The target is a DUF222 domain-containing protein from Bradyrhizobium.

Target sequence: MREHATATAPELTGSEDPDAPLIDFENQFLALVAELDGDVGNLAQYDEYLTIRDEAVLARLDPVERAIMETPACTVTGLSVKARHLAYVLSEYWEAPIGQLTWEGRAVRLLVEAICNVANAPLRIREPEDGK

Starting minibinder: MTKEEFQEEIAKILNEPEEFEDDEEVEKFLEEEPDKFLEWLLEKLKKGEITVELLDEFIKLAEEAFLKKFGVGLVWEYERKKGI

Predicted structure:
Amino acid sequence: MREHATATAPELTGSEDPDAPLIDFENQFLALVAELDGDVGNLAQYDEYLTIRDEAVLARLDPVERAIMETPACTVTGLSVKARHLAYVLSEYWEAPIGQLTWEGRAVRLLVEAICNVANAPLRIREPEDGK
Amino acid sequence: MTKEEFQEEIAKILNEPEEFEDDEEVEKFLEEEPDKFLEWLLEKLKKGEITVELLDEFIKLAEEAFLKKFGVGLVWEYERKKGI
């Protein structure tokens, strides 16, 4: 049972992260996506009004997505925000069987995964490599 | 490292060495490729040969190239396309 979805990354140190704008945009993006997902079970009750509401939410989502890609990243943390967003943008094509990808498609998937791995293991000075 | 050099290094790492004969050989290749790529990237970042700015530019170019080539979007694509 995983209940700790609200914890902020404990690795945010210092009073101002240089990538705070990107982190804020990602939080805005996730909240807007959650608004769309959270209403799936209620569509039958509010058919016409949900369409209008969904359009309003999506109109707000577009500028946030553009801000994510246009805001310069300062650290690997900011890069990871962009990499996760690229994976979201490409997700339907991301799930294709690996043998059907060209080398360019593999390069993008590997780059996204590598950036996220670097950010998730940030600045740990060393990894324990017992056993060899 | 320039953008062109970065692309050449990625192509060297991802170059398929030979034709695969069966699914087991494909799976082995794909299992090893991510670790090699991650080690290469970490080494270049540690040495300063690849910078955050270079990767940022590459991510933007990759999104633009993908969207132009494939036209597409995501589960939410109807709504992104309406805004674009």
């Amino acid at each position: 049972m995983r209940e700790h979805a609200t914890a902020t990354a404990p690795e945010l140190t210092g009073s101002e992260d240089p990538d705070a704008p990107l982190i804020d945009f990602e939080n805005q993006f996730l909240a807007l996506v959650a608004e769309l997902d959270g209403d799936v079970g209620n569509l039958a009750q509010y058919d016409e009004y949900l369409t209008i509401r969904d359009e309003a939410v999506l109109a707000r989502l577009d500028p946030v997505e553009r801000a994510i890609m246009e805001t310069p990243a300062c650290t690997v943390t900011g890069l990871s925000v962009k990499a996760r967003h690229l994976a979201y943008v490409l997700s339907e094509y991301w799930e294709a069987p690996i043998g059907q990808l060209t080398w360019e498609g593999r390069a993008v998937r590997l780059l996204v995964e590598a950036i996220c791995n670097v950010a998730n293991a940030p600045l740990r000075i060393r990894e324990p490599e017992d056993g060899k | 490292m320039t953008k062109e050099e970065f692309q050449e290094e990625i192509a060297k790492i991802l170059n398929e060495p030979e034709e695969f004969e069966d699914d087991e050989e494909v799976e082995k290749f794909l299992e090893e490729e991510p670790d090699k790529f991650l080690e290469w990237l970490l080494e270049k970042l540690k040495k300063g040969e690849i910078t955050v700015e270079l990767l940022d530019e590459f991510i933007k170019l990759a999104e633009e190239a993908f969207l132009k080539k494939f036209g597409v979007g995501l589960v939410w694509e109807y709504e992104r396309k309406k805004g674009i």

All structures and changes in binding described here were predicted, not measured.

### Variant 1: V52->L and R80->V

Per the model, V52->L with R80->V probably left recognition of the target intact. In binder helix 3, V52 had rested against target A73, C74, T75 and L79, whereas leucine kept only T75. In helix 4, V80 gave up a faint contact with target V89. Binder N15 and I59 picked up target W103 and L79, respectively, perhaps compensating. The start remained the reference, the best design so far.

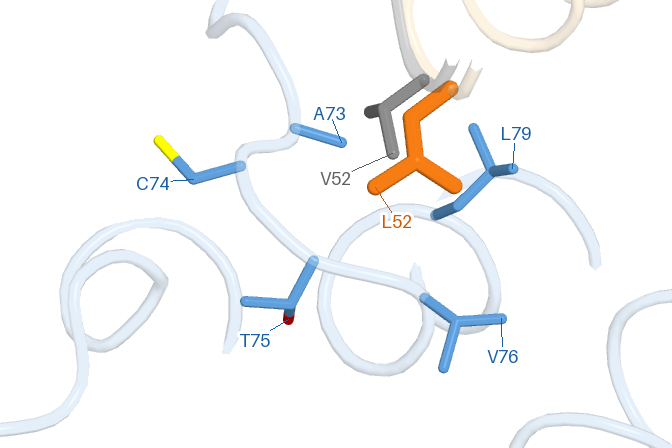
V52->L, with the old side chain in gray, the new one in orange and target A73, C74, T75, V76 and L79 in blue. Only one of the repeated predictions is pictured each time, with dashes for its possible hydrogen bonds; the text follows the consensus of the predictions, so the two can differ.

### Variant 2: L38->E and V52->P

With L38->E and V52->P, predicted binding went down. The binder could not be placed reliably, leaving no new contacts to inspect. L38 in helix 2 had lain against target A114 and N117. A charge there could be costly, and proline could disturb helix 3, but the effects were not separated.

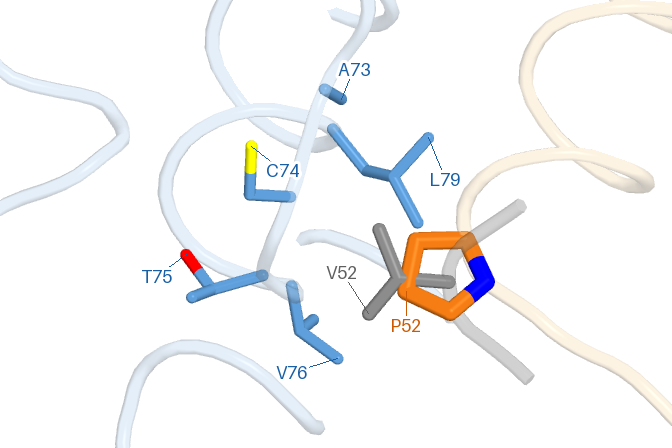
V52->P beside target A73, C74, T75 and L79.

### Variant 3: E63->I

The E63->I variant showed reduced binding in the prediction. Isoleucine kept this helix 3 position's contacts with target M69 and L86 and added V89. Binder L30 gained target R106, but binder I59 lost target L86. The branched side chain may have disturbed its neighbor's fit.

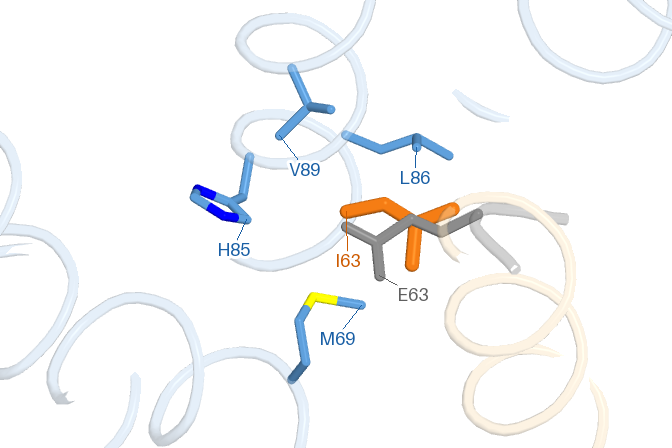
E63->I among target M69, H85, L86 and V89.

### Variant 4: F37->K and R80->N

According to the model, F37->K with R80->N probably impaired recognition. No dependable complex emerged. F37 in helix 2 had covered target L110, L111 and A114, while binder R80 only grazed target V89. Putting a charge on that hydrophobic patch seemed the likelier cause, though it was not tested alone.

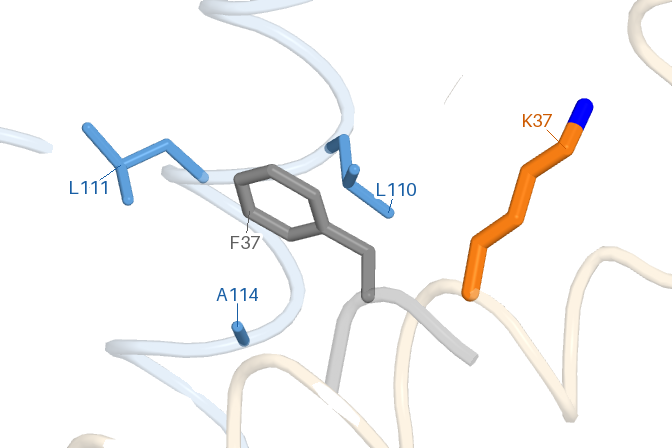
F37->K facing target L110, L111 and A114.

### Variant 5: L30->Q and V72->E

Computed binding stayed put with L30->Q and V72->E. L30 in helix 2 had leaned on target I98, whereas glutamine only brushed I98 and G99. Binder loop position 72 had no lasting contact either way, and binder K82 newly met target L36. Both substitutions appeared tolerable, but neither was kept.

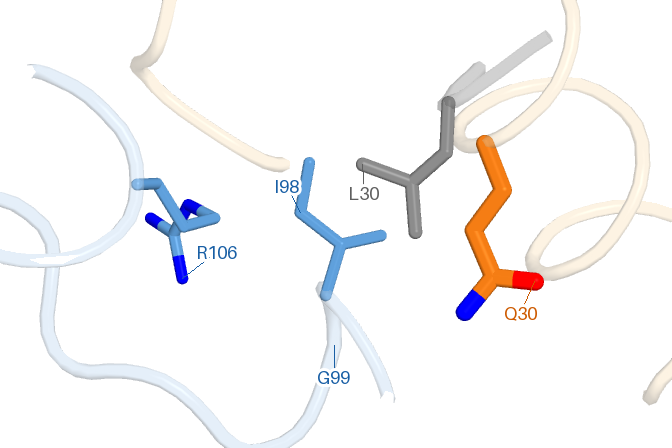
L30->Q near target I98, G99 and R106.

### Variant 6: F70->L

The F70->L variant showed essentially unchanged predicted binding. Both side chains only skimmed target Y93 from helix 3, suggesting that the phenyl ring had contributed little.

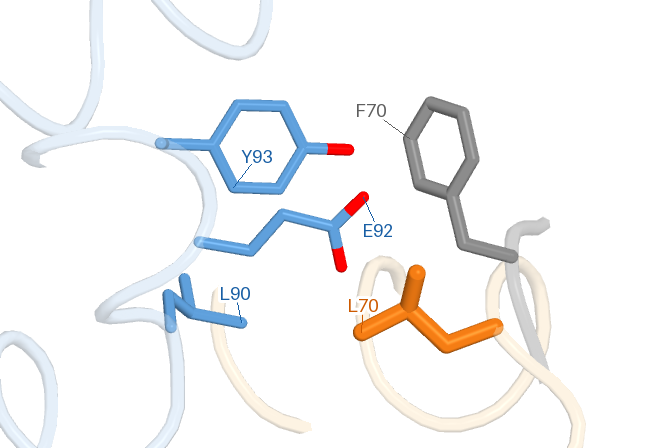
F70->L near target L90, E92 and Y93.

### Variant 7: L74->S and W76->A

Per the model, L74->S with W76->A probably enhanced recognition. Loop residue L74 had sat against target Y88, while serine lightly touched target D62 and R66. In helix 4, W76 had lacked a stable partner, but alanine settled against target D62.

The binder shifted, bringing its V75 onto target E65 and V89, although its E79 also approached the like-charged target E65. Removing bulk may have let helix 4 seat more closely. Both substitutions entered the reference.

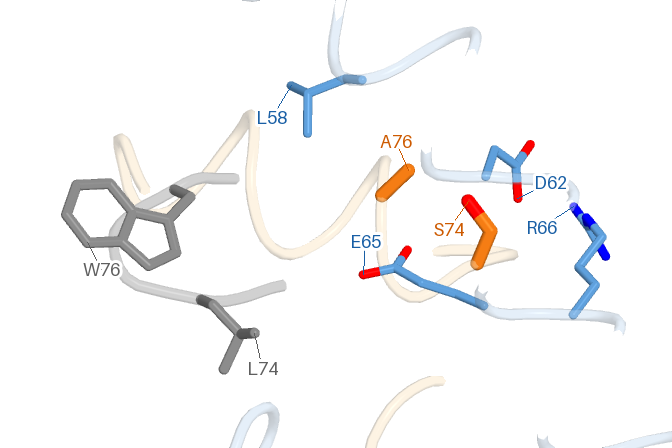
L74->S and W76->A, with the old binder overlaid on the new pose, near target L58, D62, E65 and R66.

### Variant 8: L42->K and F70->H

Predicted binding went up with L42->K and F70->H. In helix 2, lysine retained only a trace of leucine's contact with target V118. Binder F70 had no persistent contact in the reference, whereas histidine hydrogen-bonded to target E92. Giving that carboxylate a polar partner was a plausible benefit, though neither substitution was isolated. Both were carried forward.

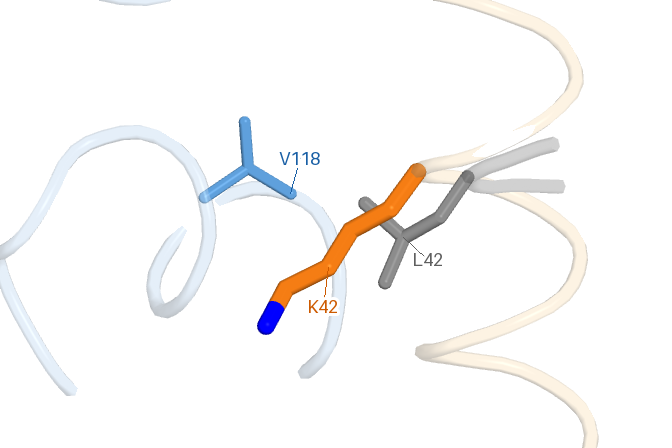
L42->K beside target V118.

### Variant 9: A62->L and E63->K

The variant with A62->L and E63->K showed reduced computed binding. In helix 3, leucine firmed up alanine's marginal contacts with target L86 and V108. Lysine kept target M69 and L86, adding a salt bridge to target E65 and a hydrogen bond to target H85.

Despite further gains elsewhere, binder F66 lost target Y93. Crowding by leucine was one possibility, but the mostly favorable contact changes did not explain the decline.

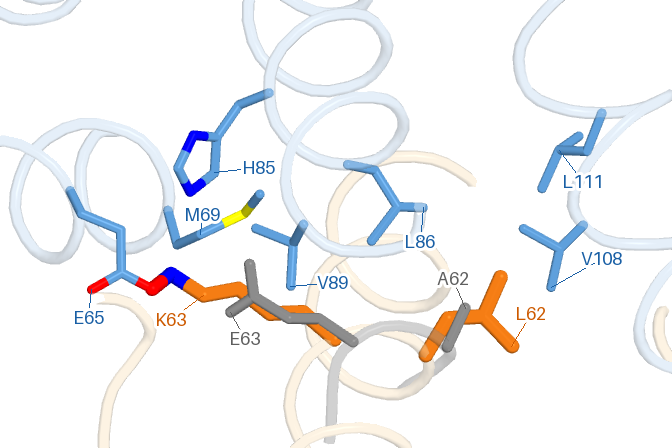
A62->L and E63->K among target E65, M69, H85, L86 and V108.

### Variant 10: L38->Y and I59->D

The model indicated that L38->Y with I59->D probably impaired recognition severely. It found no trustworthy arrangement of the two proteins. I59 in helix 3 had nestled among target M69, K82 and L86, a largely nonpolar setting where burying aspartate would likely be expensive. Tyrosine may also have been too large beside target A114 and N117.

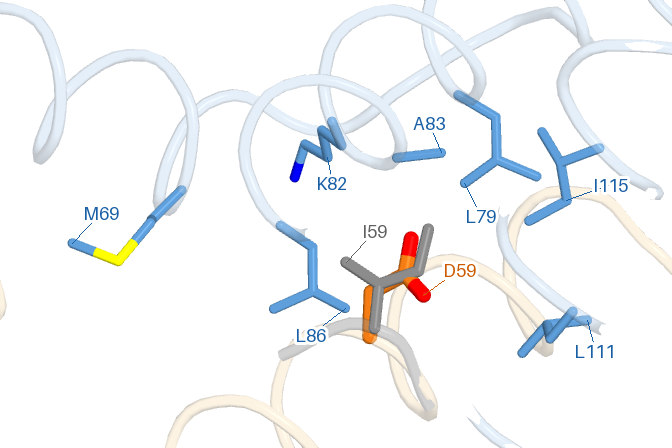
I59->D surrounded by target M69, L79, K82, L86 and I115.

### Variant 11: L38->H and D56->F

With L38->H and D56->F, predicted binding fell sharply. Histidine preserved leucine's contacts with target A114 and N117. In helix 3, D56 had made a hydrogen bond to the backbone of target A73 and a salt bridge to target K82. Phenylalanine still touched that lysine but could form neither bond, and several binder contacts elsewhere slipped. Losing the polar anchor was the likelier explanation, although histidine could have contributed.

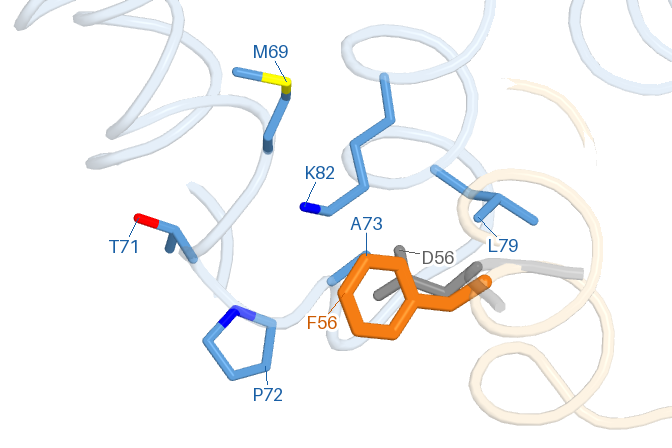
D56->F near target A73, L79 and K82.

### Variant 12: E33->L

The E33->L variant showed improved binding in the model. Both residues lay against target L110 from helix 2, and glutamate's original salt bridge to target R106 was already absent in the reference. Leucine presumably suited its nonpolar neighbor better. Binder L30 also gained target G99, while a few contacts lapsed, including hydrogen bonds to target R106 and Y88. This became the reference.

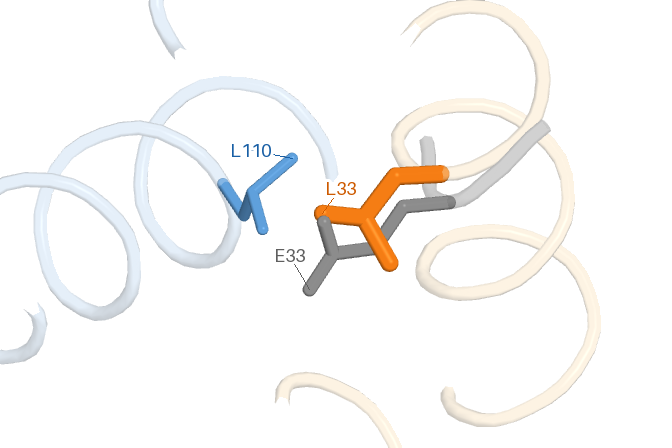
E33->L against target L110.

### Variant 13: A11->M

Per the model, A11->M probably left recognition intact. Alanine in helix 1 already met target W103, and the longer methionine found no additional partner. The reference kept alanine.

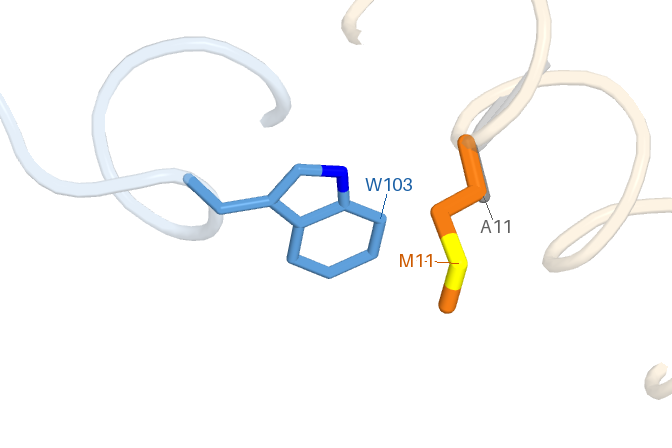
A11->M beside target W103.

### Variant 14: N15->K and R80->K

Expected binding held steady with N15->K and R80->K. Binder loop position 15 lost a glancing contact with target W103. In helix 4, lysine preserved arginine's salt bridge to target E55 but lost target L58, suggesting that either positive side chain could serve. Neither substitution was retained.

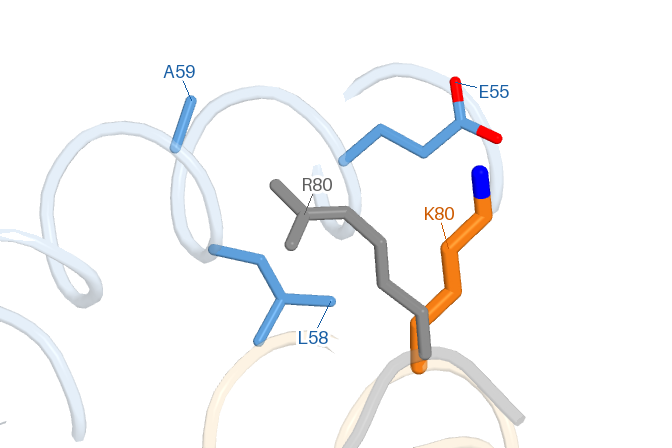
R80->K near target E55, L58 and A59.

### Variant 15: L41->F and K69->E

The variant with L41->F and K69->E showed about the same predicted binding. In helix 2, phenylalanine added target L111 and V118 to leucine's partners, A114 and I115. In helix 3, the charge reversal removed a salt bridge to target E92, and binder H70 lost its hydrogen bond there too. Extra packing may have offset the polar losses. The reference stood.

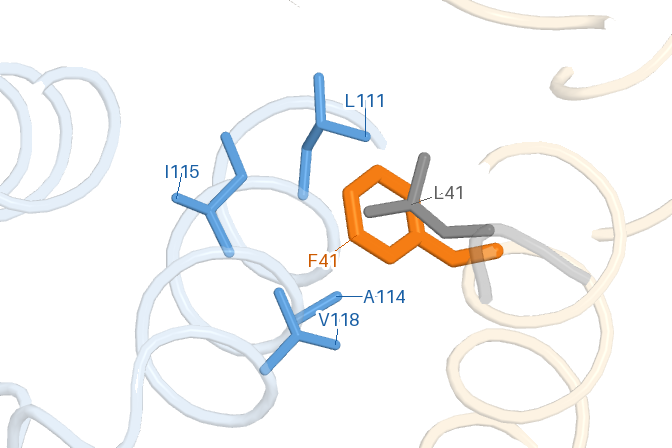
L41->F among target L111, A114, I115 and V118.

### Variant 16: I10->Y and L33->K

By the model's estimate, I10->Y with L33->K probably impaired recognition. I10 in helix 1 had scarcely reached target W103 and A107, whereas tyrosine pressed on A107 and hydrogen-bonded to the target backbone at A107 and L111. Lysine, however, nearly lost leucine's contact with target L110, and binder H70 let go of target E92. This fitted a nonpolar preference at position 33 without ruling out a cost from tyrosine.

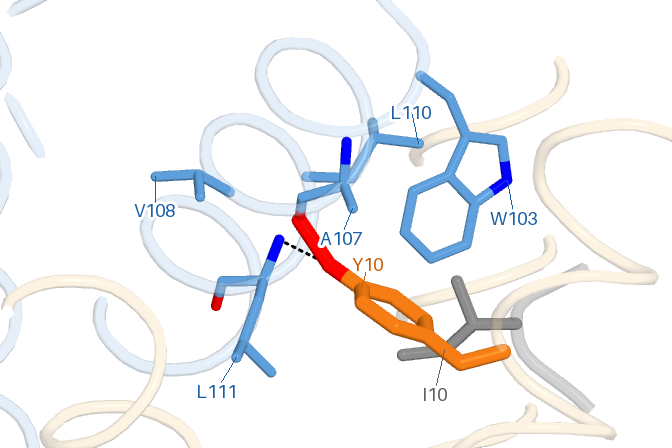
I10->Y near target W103, A107 and L111.

### Variant 17: F6->A and E63->K

Computed binding stayed about level with F6->A and E63->K. Alanine in helix 1 lost phenylalanine's contact with target L111, while lysine kept glutamate's with target M69 and L86. New contacts with target W103, V108 and L110 may have compensated. Tolerance of lysine here hinted that A62->L had been the problem in variant 9. The reference did not change.

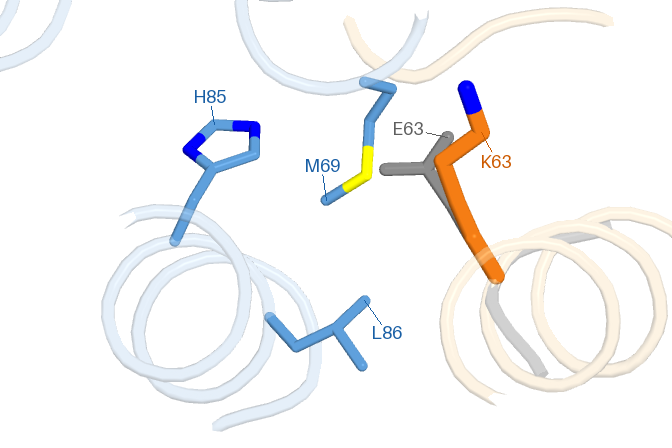
E63->K beside target M69, H85 and L86.

### The best design and what the predictions favor

The best design was variant 12, carrying E33->L, L42->K, F70->H, L74->S and W76->A. Its predicted binding was far better than that of the start, and its interface was modelled with confidence.

Final sequence: MTKEEFQEEIAKILNEPEEFEDDEEVEKFLEELPDKFLEWLKEKLKKGEITVELLDEFIKLAEEAFLKKHGVGSVAEYERKKGI

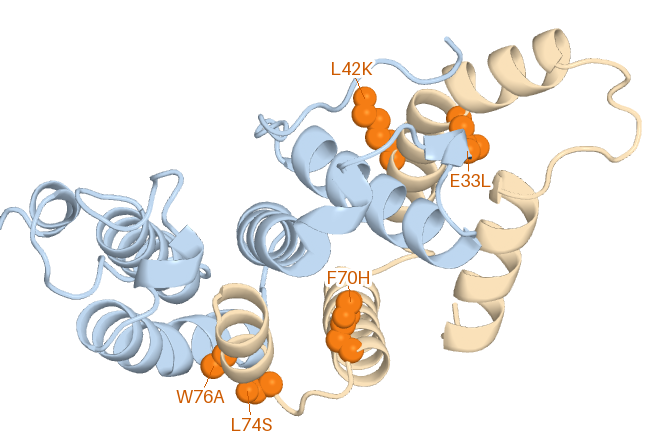
The final complex, with the target in pale blue, the binder in pale orange and side chains that differ from the start as orange spheres.

The predictions favor a hydrophobic face on binder helix 2, with L33, F37, L38 and L41 covering target L110, L111, A114 and I115. On helix 3, they favor nonpolar I59 against target M69 and I115, next to a carboxylate at position 56 that engages target K82 and the A73 backbone. Binder F66, never varied, extends this face to target V89, L90 and Y93.

Toward the edge, the favored design offers target E92 a positive charge and a hydrogen bond through K69 and H70, and target E55 a positive charge at position 80. Small residues at binder positions 74 and 76, tested together, appear to help helix 4 reach the target.

The predictions argue against isoleucine at binder position 63 and, from paired substitutions only, against charges at 37, 38 or 59, lysine at 33, proline at 52, added bulk at 62 and loss of D56. They favor side chains that match the local chemistry, since extra contacts alone often brought no predicted gain.